Substitutions in an antibody Fv against 8-oxo-dGTP diphosphatase

The site posed a mixed chemical problem: small hydrophobic side chains and exposed backbone lay close to acidic groups, so a binder had to cover the surface while accommodating its polar atoms. The target was 8-oxo-dGTP diphosphatase from Acidobacteriota, possibly a single domain of it. All structures and outcomes here were computed predictions, and none was measured at the bench.

Target sequence: MTTVAAGILRRNGEVLICRRAPGSSHAGKWEFPGGKVDGAETPAEALVRELDEELGIVASGLAEIDRYPFAYPGRVPILLVFFDVGSFSGEPENRVFGEIRWARPETFGQFDFLEGDAPLLLSHFGIRPPGMA

Starting design: VH: DVQLQESGPSLVKPSQTLSLTCSVTGDSITDDEWSWIRKFPGNRLEYMGYVIDEEITYYNPSLKSRISITRDTSKNQYYLDLNSVTTEDTATYYCANGDSDYWGQGTLVTVSA VL: DIVLTQSPATLSVTPGNSVSLSCRASQSVYKLVHWYQQKSHESPRLLIKYSSELMSGIPSRFSGSGSGTDFTLSINSVETEDFGMYFCQQVLLYPLTFGGGTKLEIK

In silico complex, binder last:
């Protein structure tokens, strides 16, 4: 099963969120930065590598806060693994996304996040998906 | 030139609360994480935890509910409280910034009856 | 928790010779290992971060290498001020953990 690691980066009460680039799958949707686990990497290793590649930062002090399978309609499931990132060095520099933004968690309901992120948003940020009774 | 300095008692009795202060000069504590590390007899180091603000802290699970790390930005200080100490908490206590490139001088705290 | 095993526990060396200190992690930590020096009655001093990044003000005779599980601190031409304790620390996952240390002493 493909594993995707993603990170929650915090600064001054804000969280870094990223908008997927035009021409990519789910273009225009928002996500937390990260990527696929390659080869023999652990999810934590993959996240550190992906944050360096995507944002030019060195992340450290990771704590796993959630993991769960998710499948888009007609697709095989992926395993999503989320980490709180305790520290990072450098200033995030957008190398791959359509946009990166520091946003307060209470505003997350204003952003169109990937469907796979909905469980994390509900359990860790209190954001209910649209249309839930 | 950032400087950190620990202060507090050098002797604490078992079952009491160990309380230490880290005074920071040369920079503001508002935008960084601030850590406590201790060194036991026999040279074993333990990362105890950190504080960024009143709502973002980390505590080593080995210390569980015994530890509290807080800060006072108006005094540019942060604090360690360790409850219900035993002789096994005897150690040299250090404060340090998040990158661990600035450390206090360390303060030996002995826990004995 | 990630366990770091340092070897040897004690390393005796004549000033002028070169040494290597080993740190092995119980699981991969990528390159996220720091190295500290601690002399008697002093606080730890950060020498190397992220396996190989030499800190400002640290002599160039110190160097670090490794990734994954195996890490090395090297001191080329040891000087008398280099004797003391050396610790590695992993900074990938909380709780952050330290190795048990290597004592570098005069032969």
């Amino acid at each position: 099963m493909t594993t995707v690691a993603a990170g929650i980066l915090r600064r001054n009460g804000e969280v870094l969120i990223c908008r997927r680039a035009p021409g990519s799958s789910h273009a225009g949707k928002w996500e937390f930065p990260g990527g696929k686990v390659d080869g023999a990497e652990t999810p934590a290793e993959a996240l550190v590598r992906e944050l360096d590649e995507e944002l030019g930062i060195v992340a450290s002090g990771l704590a796993e806060i959630d993991r769960y399978p998710f499948a888009y309609p007609g697709r095989v499931p992926i395993l999503l693994v989320f980490f709180d990132v305790g520290s990072f060095s450098g200033e995030p520099e957008n190398r791959v996304f359509g946009e990166i933004r520091w946003a307060r968690p209470e505003t997350f309901g204003q952003f169109d996040f990937l469907e796979g992120d909905a469980p994390l948003l509900l359990s860790h940020f209190g954001i209910r998906p649209p249309g839930m009774a | 030139d950032v400087q950190l300095q620990e202060s507090g008692p050098s002797l604490v009795k078992p079952s009491q609360t160990l309380s230490l202060t880290c005074s920071v000069t040369g920079d503001s504590i508002t935008d960084d994480e601030w850590s406590w590390i201790r060194k036991f007899p026999g040279n074993r180091l333990e990362y105890m935890g950190y504080v960024i603000d009143e709502e973002i802290t980390y505590y080593n699970p080995s210390l569980k509910s015994r530890i509290s790390i807080t800060r006072d930005t108006s005094k540019n200080q942060y604090y360690l409280d360790l409850n219900s100490v035993t002789t096994e908490d005897t150690a040299t206590y250090y404060c340090a910034n998040g990158d661990s490139d600035y450390w206090g001088q360390g303060t030996l705290v002995t826990v004995s009856a | 928790d990630i366990v770091l095993t340092q070897s040897p526990a004690t390393l005796s060396v004549t000033p002028g010779n070169s040494v290597s200190l080993s740190c092995r992690a119980s699981q991969s930590v990528y390159k996220l290992v720091h190295w500290y020096q601690q002399k008697s009655h002093e606080s730890p001093r950060l020498l190397i971060k992220y396996s190989s990044e030499l800190m400002s003000g640290i002599p160039s005779r110190f160097s670090g290498s490794g990734s994954g599980t195996d890490f090395t601190l090297s001191i080329n031409s040891v000087e008398t001020e280099d004797f003391g304790m050396y610790f590695c620390q992993q900074v990938l996952l909380y709780p952050l953990t330290f190795g048990g240390g290597t004592k570098l002493e005069i032969k």

Antibody residues are marked HC (heavy chain) or LC (light chain) and numbered sequentially along each chain. Unmarked residues belong to the target. Each round was compared with the working design, the best up to that point.

Round 1. Lysine in place of LC Ser28 (CDR-L1), with arginine in place of LC Leu92 (CDR-L3), was predicted to be strongly damaging. The serine had hydrogen-bonded to Glu45 on the target helix. The leucine had rested against Ala44 and Val48 while its backbone paired with Gly61 and Leu62. The variant gave no reliable binding geometry, so the nearby glutamate evidently did not guarantee a place for long cationic side chains.

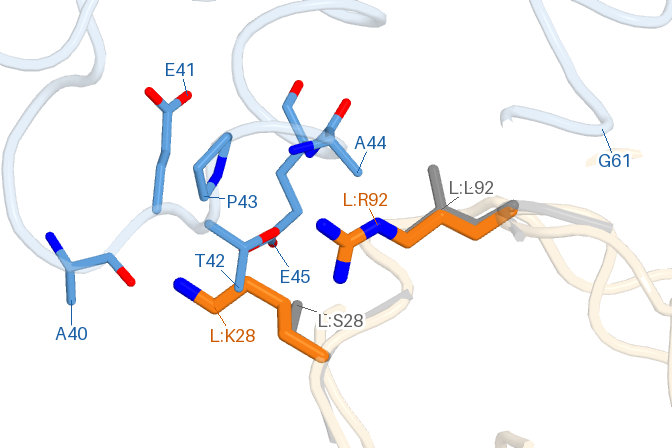
LC Arg92 and LC Lys28 overlaid on the earlier pose near Ala44, Glu45 and Gly61, with old side chains gray, new ones orange and target residues blue. The close-ups each come from a single predicted structure, whose polar contacts are dashed; the text goes by what most predictions agree on, which may be fewer bonds.

Round 2. Phenylalanine in place of LC Leu32 (CDR-L1) and proline in place of LC Leu92 were together predicted to be severely damaging. Both leucines had touched Val48, and the variant could not be placed with confidence. Proline lacks an amide hydrogen and could have disrupted the backbone pairing, although the bulkier phenylalanine may also have contributed.

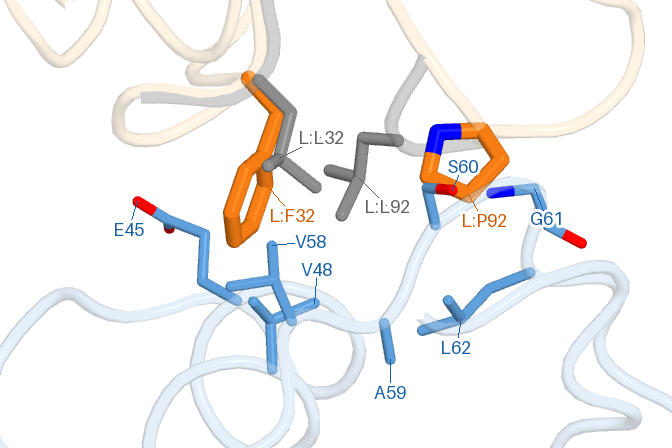
LC Pro92 and LC Phe32 overlaid on the earlier pose near Val48, Gly61 and Leu62.

Round 3. Glutamate in place of LC Tyr30 (CDR-L1) was predicted to be highly damaging on its own. The ring had lain against Glu45 and Val48, and no dependable pose remained without it. The carboxylate probably removed hydrophobic cover from the valine while facing another acid.

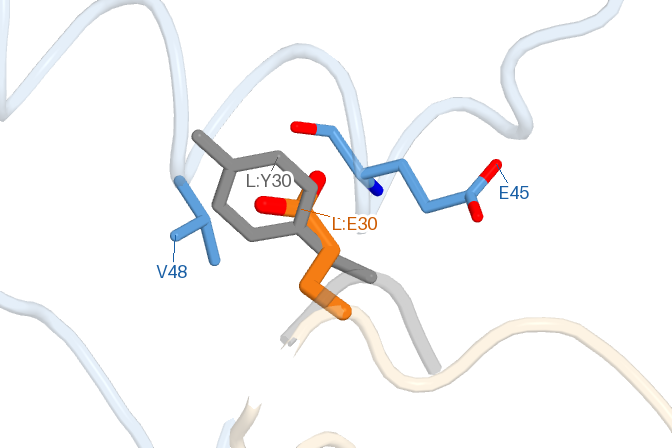
Glutamate in place of LC Tyr30, with Glu45 and Val48.

Round 4. Histidine in place of LC Ser28, plus leucine in place of LC Tyr50 (CDR-L2), was predicted to be very damaging. The serine's bond to Glu45 and the tyrosine's contact with Val58 were both at stake, but the pose became too uncertain to show which mattered.

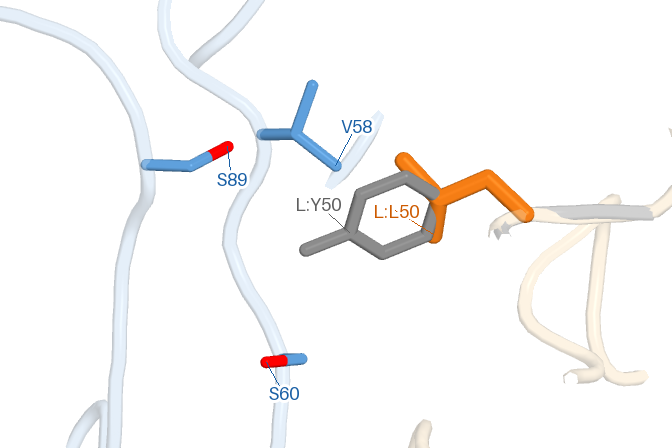
Leucine in place of LC Tyr50, overlaid on the earlier pose near Val58, Ser60 and Ser89.

Round 5. Alanine in place of LC Val91 (CDR-L3) was predicted to be tolerated, with essentially no change. Side-chain contact with Ser60 disappeared, the backbone hydrogen bond to Gly61 survived, and HC Ile56 gained contact with Arg10. This suggested that the backbone mattered more here than the side chain. The substitution was not carried forward.

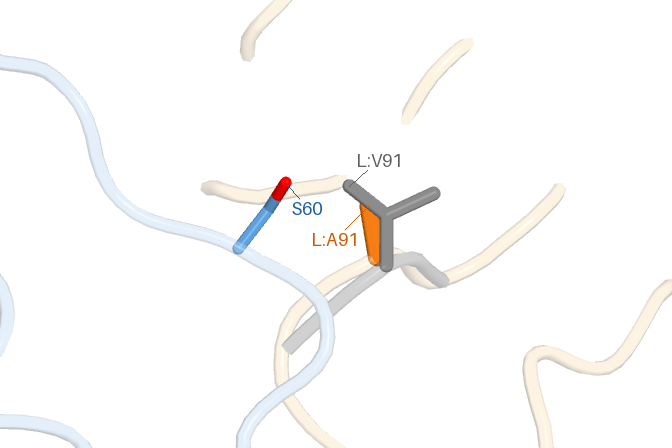
Alanine in place of LC Val91, beside Ser60.

Round 6. Phenylalanine in place of LC Leu92, with glutamate in place of its CDR-L3 neighbour LC Leu93, was predicted to be strongly damaging. The leucines had covered Ala44, Val48 and Leu62 between them, and no convincing pose emerged for the variant. Charge beside these nonpolar residues was a plausible cause, though the pair was not separated.

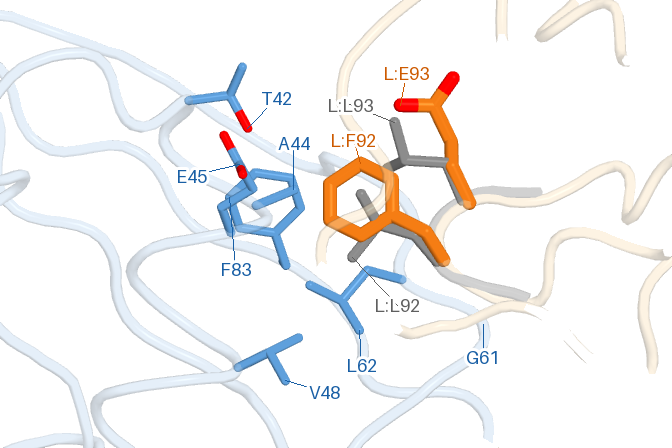
LC Phe92 and LC Glu93 overlaid on the earlier pose near Ala44, Val48, Leu62 and Phe83.

Round 7. Tyrosine in place of HC Ile52 (CDR-H2), with leucine in place of LC Tyr30, was predicted to be advantageous. The isoleucine had made no steady contact, whereas the new tyrosine grazed Asn12 and Gly13. LC Leu30 kept the contacts with Glu45 and Val48, suggesting that nonpolar bulk sufficed there. Elsewhere, HC Ile56 met Arg10, and HC Glu33 settled against Gly86, close to the like charge of Asp84. Neither substitution could be credited alone, and both entered the working design.

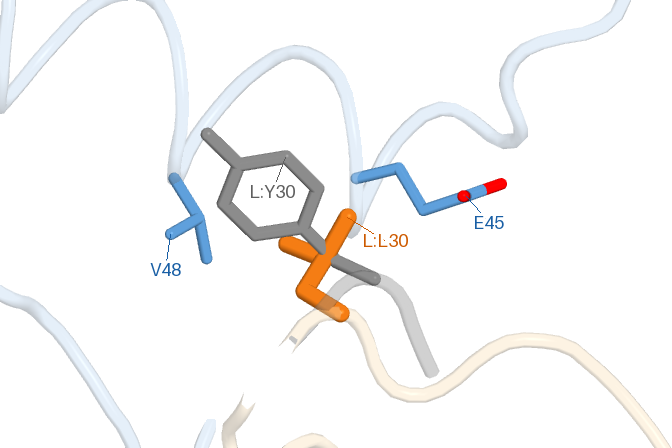
Leucine in place of LC Tyr30, with Glu45 and Val48.

Round 8. Isoleucine in place of LC Leu92 and methionine in place of LC Leu93 were predicted to be heavily damaging. The isoleucine kept the backbone bonds but leaned on Glu45 and Val48 instead of Ala44. The methionine retained Leu62 and also lost Ala44. Since both remained hydrophobic, shape may have mattered, but these modest shifts did not fully explain so large a loss.

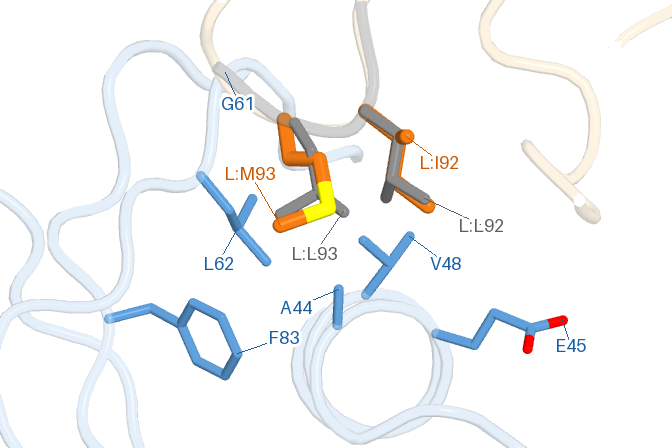
LC Ile92 and LC Met93 with Ala44, Glu45, Val48 and Leu62.

Round 9. Asparagine in place of LC Ser28, combined with glycine in place of LC Leu93, was predicted to be severely damaging. No trustworthy pose was found. Glycine removed the side chain that had covered Ala44 and Leu62 and may have loosened the loop, while the asparagine's effect at Glu45 remained unknown.

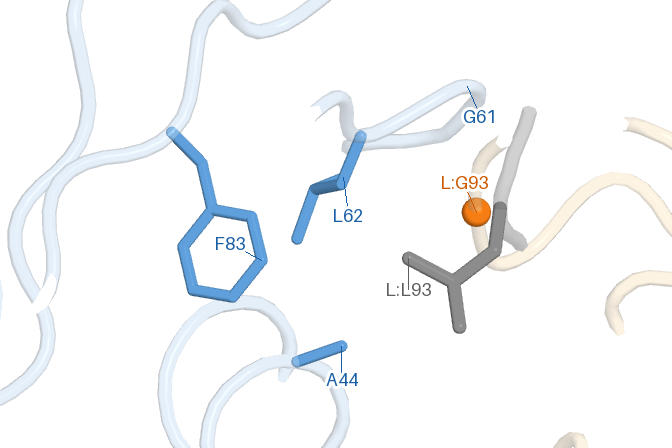
Glycine in place of LC Leu93, near Ala44, Leu62 and Phe83.

Round 10. Lysine in place of HC Thr57 (CDR-H2), with phenylalanine in place of LC Leu92, was predicted to be strongly damaging. Neither threonine nor lysine steadily touched the target. The phenylalanine kept the backbone bonds and extended from Ala44 to Glu45 and Val48. LC Leu93 lost Ala44, HC Tyr52 bonded to the Asn12 backbone, and HC Glu33 no longer lay near Asp84. These contacts offered no clear reason for the loss.

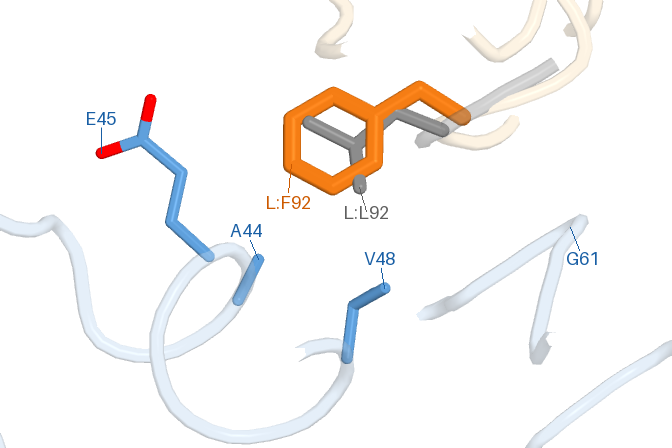
Phenylalanine in place of LC Leu92, with Ala44, Glu45, Val48 and Gly61.

Round 11. By itself, lysine in place of LC Leu93 was predicted to be highly damaging. The leucine had rested on Ala44 and Leu62, and the lysine variant had no well-defined pose. Together with the glutamate, methionine and glycine variants, this pointed to a need for leucine's compact hydrophobic shape.

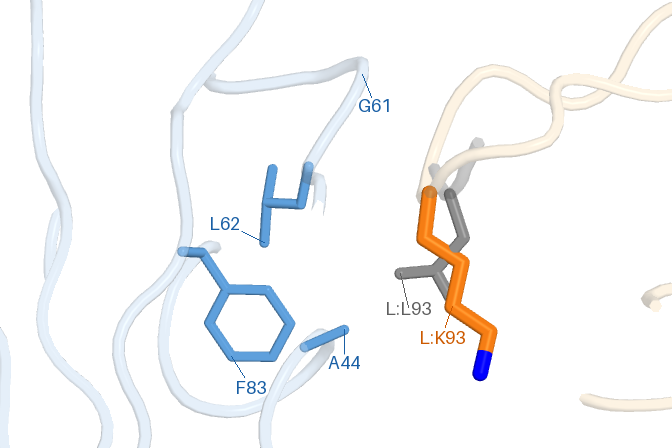
Lysine in place of LC Leu93, near Ala44, Leu62 and Phe83.

Round 12. Alanine in place of LC Ser28 and isoleucine in place of LC Val91 were predicted to be damaging. Lacking a hydroxyl, the alanine only brushed Glu45, while the isoleucine preserved the contacts with Ser60 and Gly61. HC Tyr52 gained a bond to Asn12 and LC Tyr94 reached Gly86, but HC Glu33 left Gly86 and Asp84, and HC Asp99 lost its bond to Ser87. The lost hydrogen bonds may have outweighed the gains.

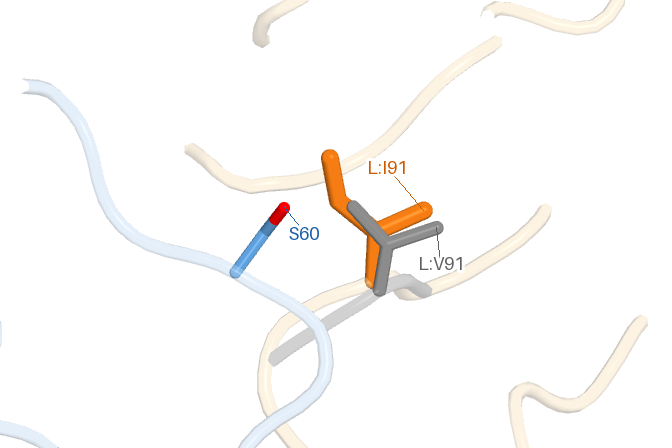
Isoleucine in place of LC Val91, beside Ser60.

Round 13. Tyrosine in place of HC Glu33 (CDR-H1) was predicted to be strongly advantageous. The ring maintained contact with Gly86 and removed the negative charge next to Asp84. Relief of that repulsion was the likeliest explanation, and a flat ring should also suit the surface over a glycine. LC Leu93 shifted from Ala44 to Phe83, LC Tyr94 gained packing on Leu62, and LC Val91 lost Ser60. The tyrosine joined the working design.

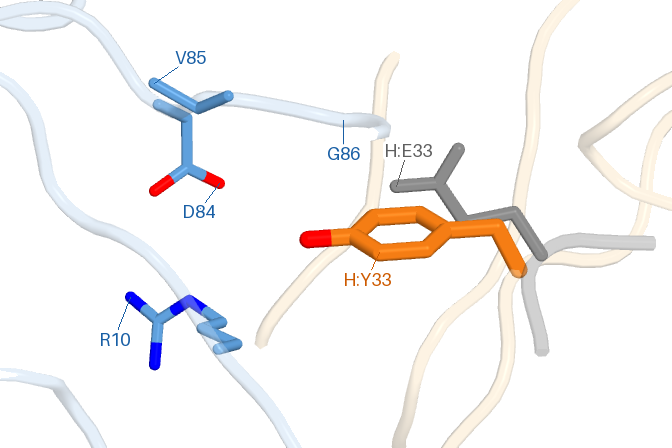
Tyrosine in place of HC Glu33, with Arg10, Asp84, Val85 and Gly86.

Round 14. Phenylalanine in place of LC Leu92, with glutamine in place of LC Tyr94 (CDR-L3), was predicted to be advantageous. The phenylalanine added Glu45 and Val48 to the leucine's Ala44 contact, and its backbone bonded to Gly61 as well as Leu62. The glutamine gave up Gly61 but kept Ala63 and Leu62, including the backbone bond. HC Tyr58, LC Tyr50 and LC Val91 gained contact with Ala63, Val58 and Ser60, respectively, while LC Ser28 lost its Glu45 bond and LC Leu93 left Phe83. Because the same phenylalanine had accompanied losses in rounds 6 and 10, its value probably depended on context. Both substitutions were kept.

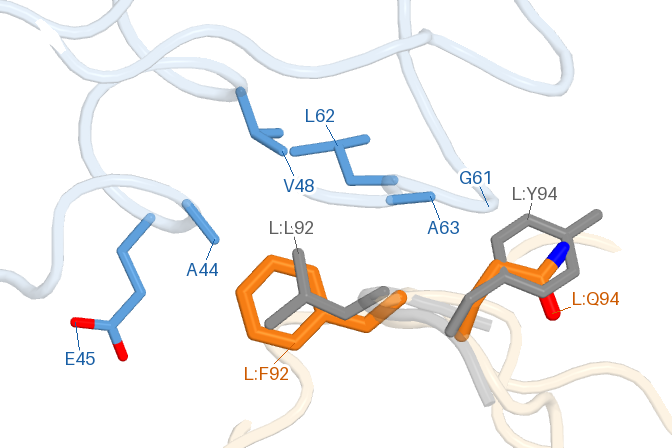
LC Phe92 and LC Gln94 with Ala44, Glu45, Val48, Gly61, Leu62 and Ala63.

The round 14 design was the best overall, with a confidently modelled interface and a large predicted advantage over the start. It carried HC Tyr33, HC Tyr52, LC Leu30, LC Phe92 and LC Gln94.

Final design: VH: DVQLQESGPSLVKPSQTLSLTCSVTGDSITDDYWSWIRKFPGNRLEYMGYVYDEEITYYNPSLKSRISITRDTSKNQYYLDLNSVTTEDTATYYCANGDSDYWGQGTLVTVSA VL: DIVLTQSPATLSVTPGNSVSLSCRASQSVLKLVHWYQQKSHESPRLLIKYSSELMSGIPSRFSGSGSGTDFTLSINSVETEDFGMYFCQQVFLQPLTFGGGTKLEIK

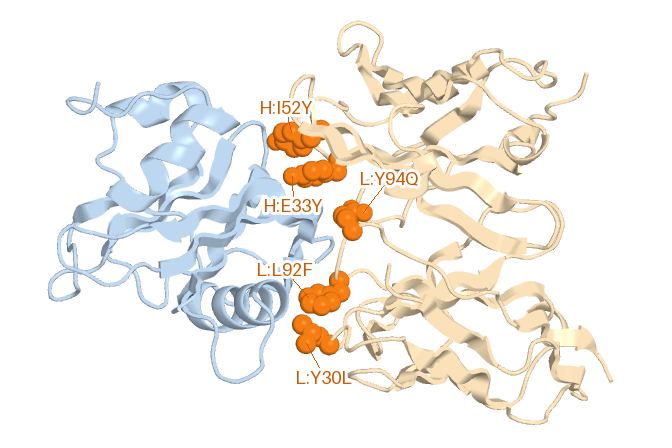
The final complex, with the target pale blue, the binder pale orange and the substituted side chains as orange spheres.

The predictions favored CDR-L3 backbone pairing with Gly61 and Leu62, through LC positions 91, 92 and 94, flanked by hydrophobic cover on Ala44 and Val48. That cover came from leucine at LC 30, 32 and 93 and, in the final context, phenylalanine at LC 92. LC 91 accepted alanine as well as valine. On the heavy chain, the predictions favored a neutral aromatic at HC 33, where tyrosine covered Gly86 and ultimately hydrogen-bonded to Asp84. Support came from HC Tyr52 against Arg10 and Gly13, and from HC Asp99 bonded to Ser87. They argued against an acid facing Asp84 or Glu45, against replacing LC Leu93 and, less directly, against arginine or proline at LC 92.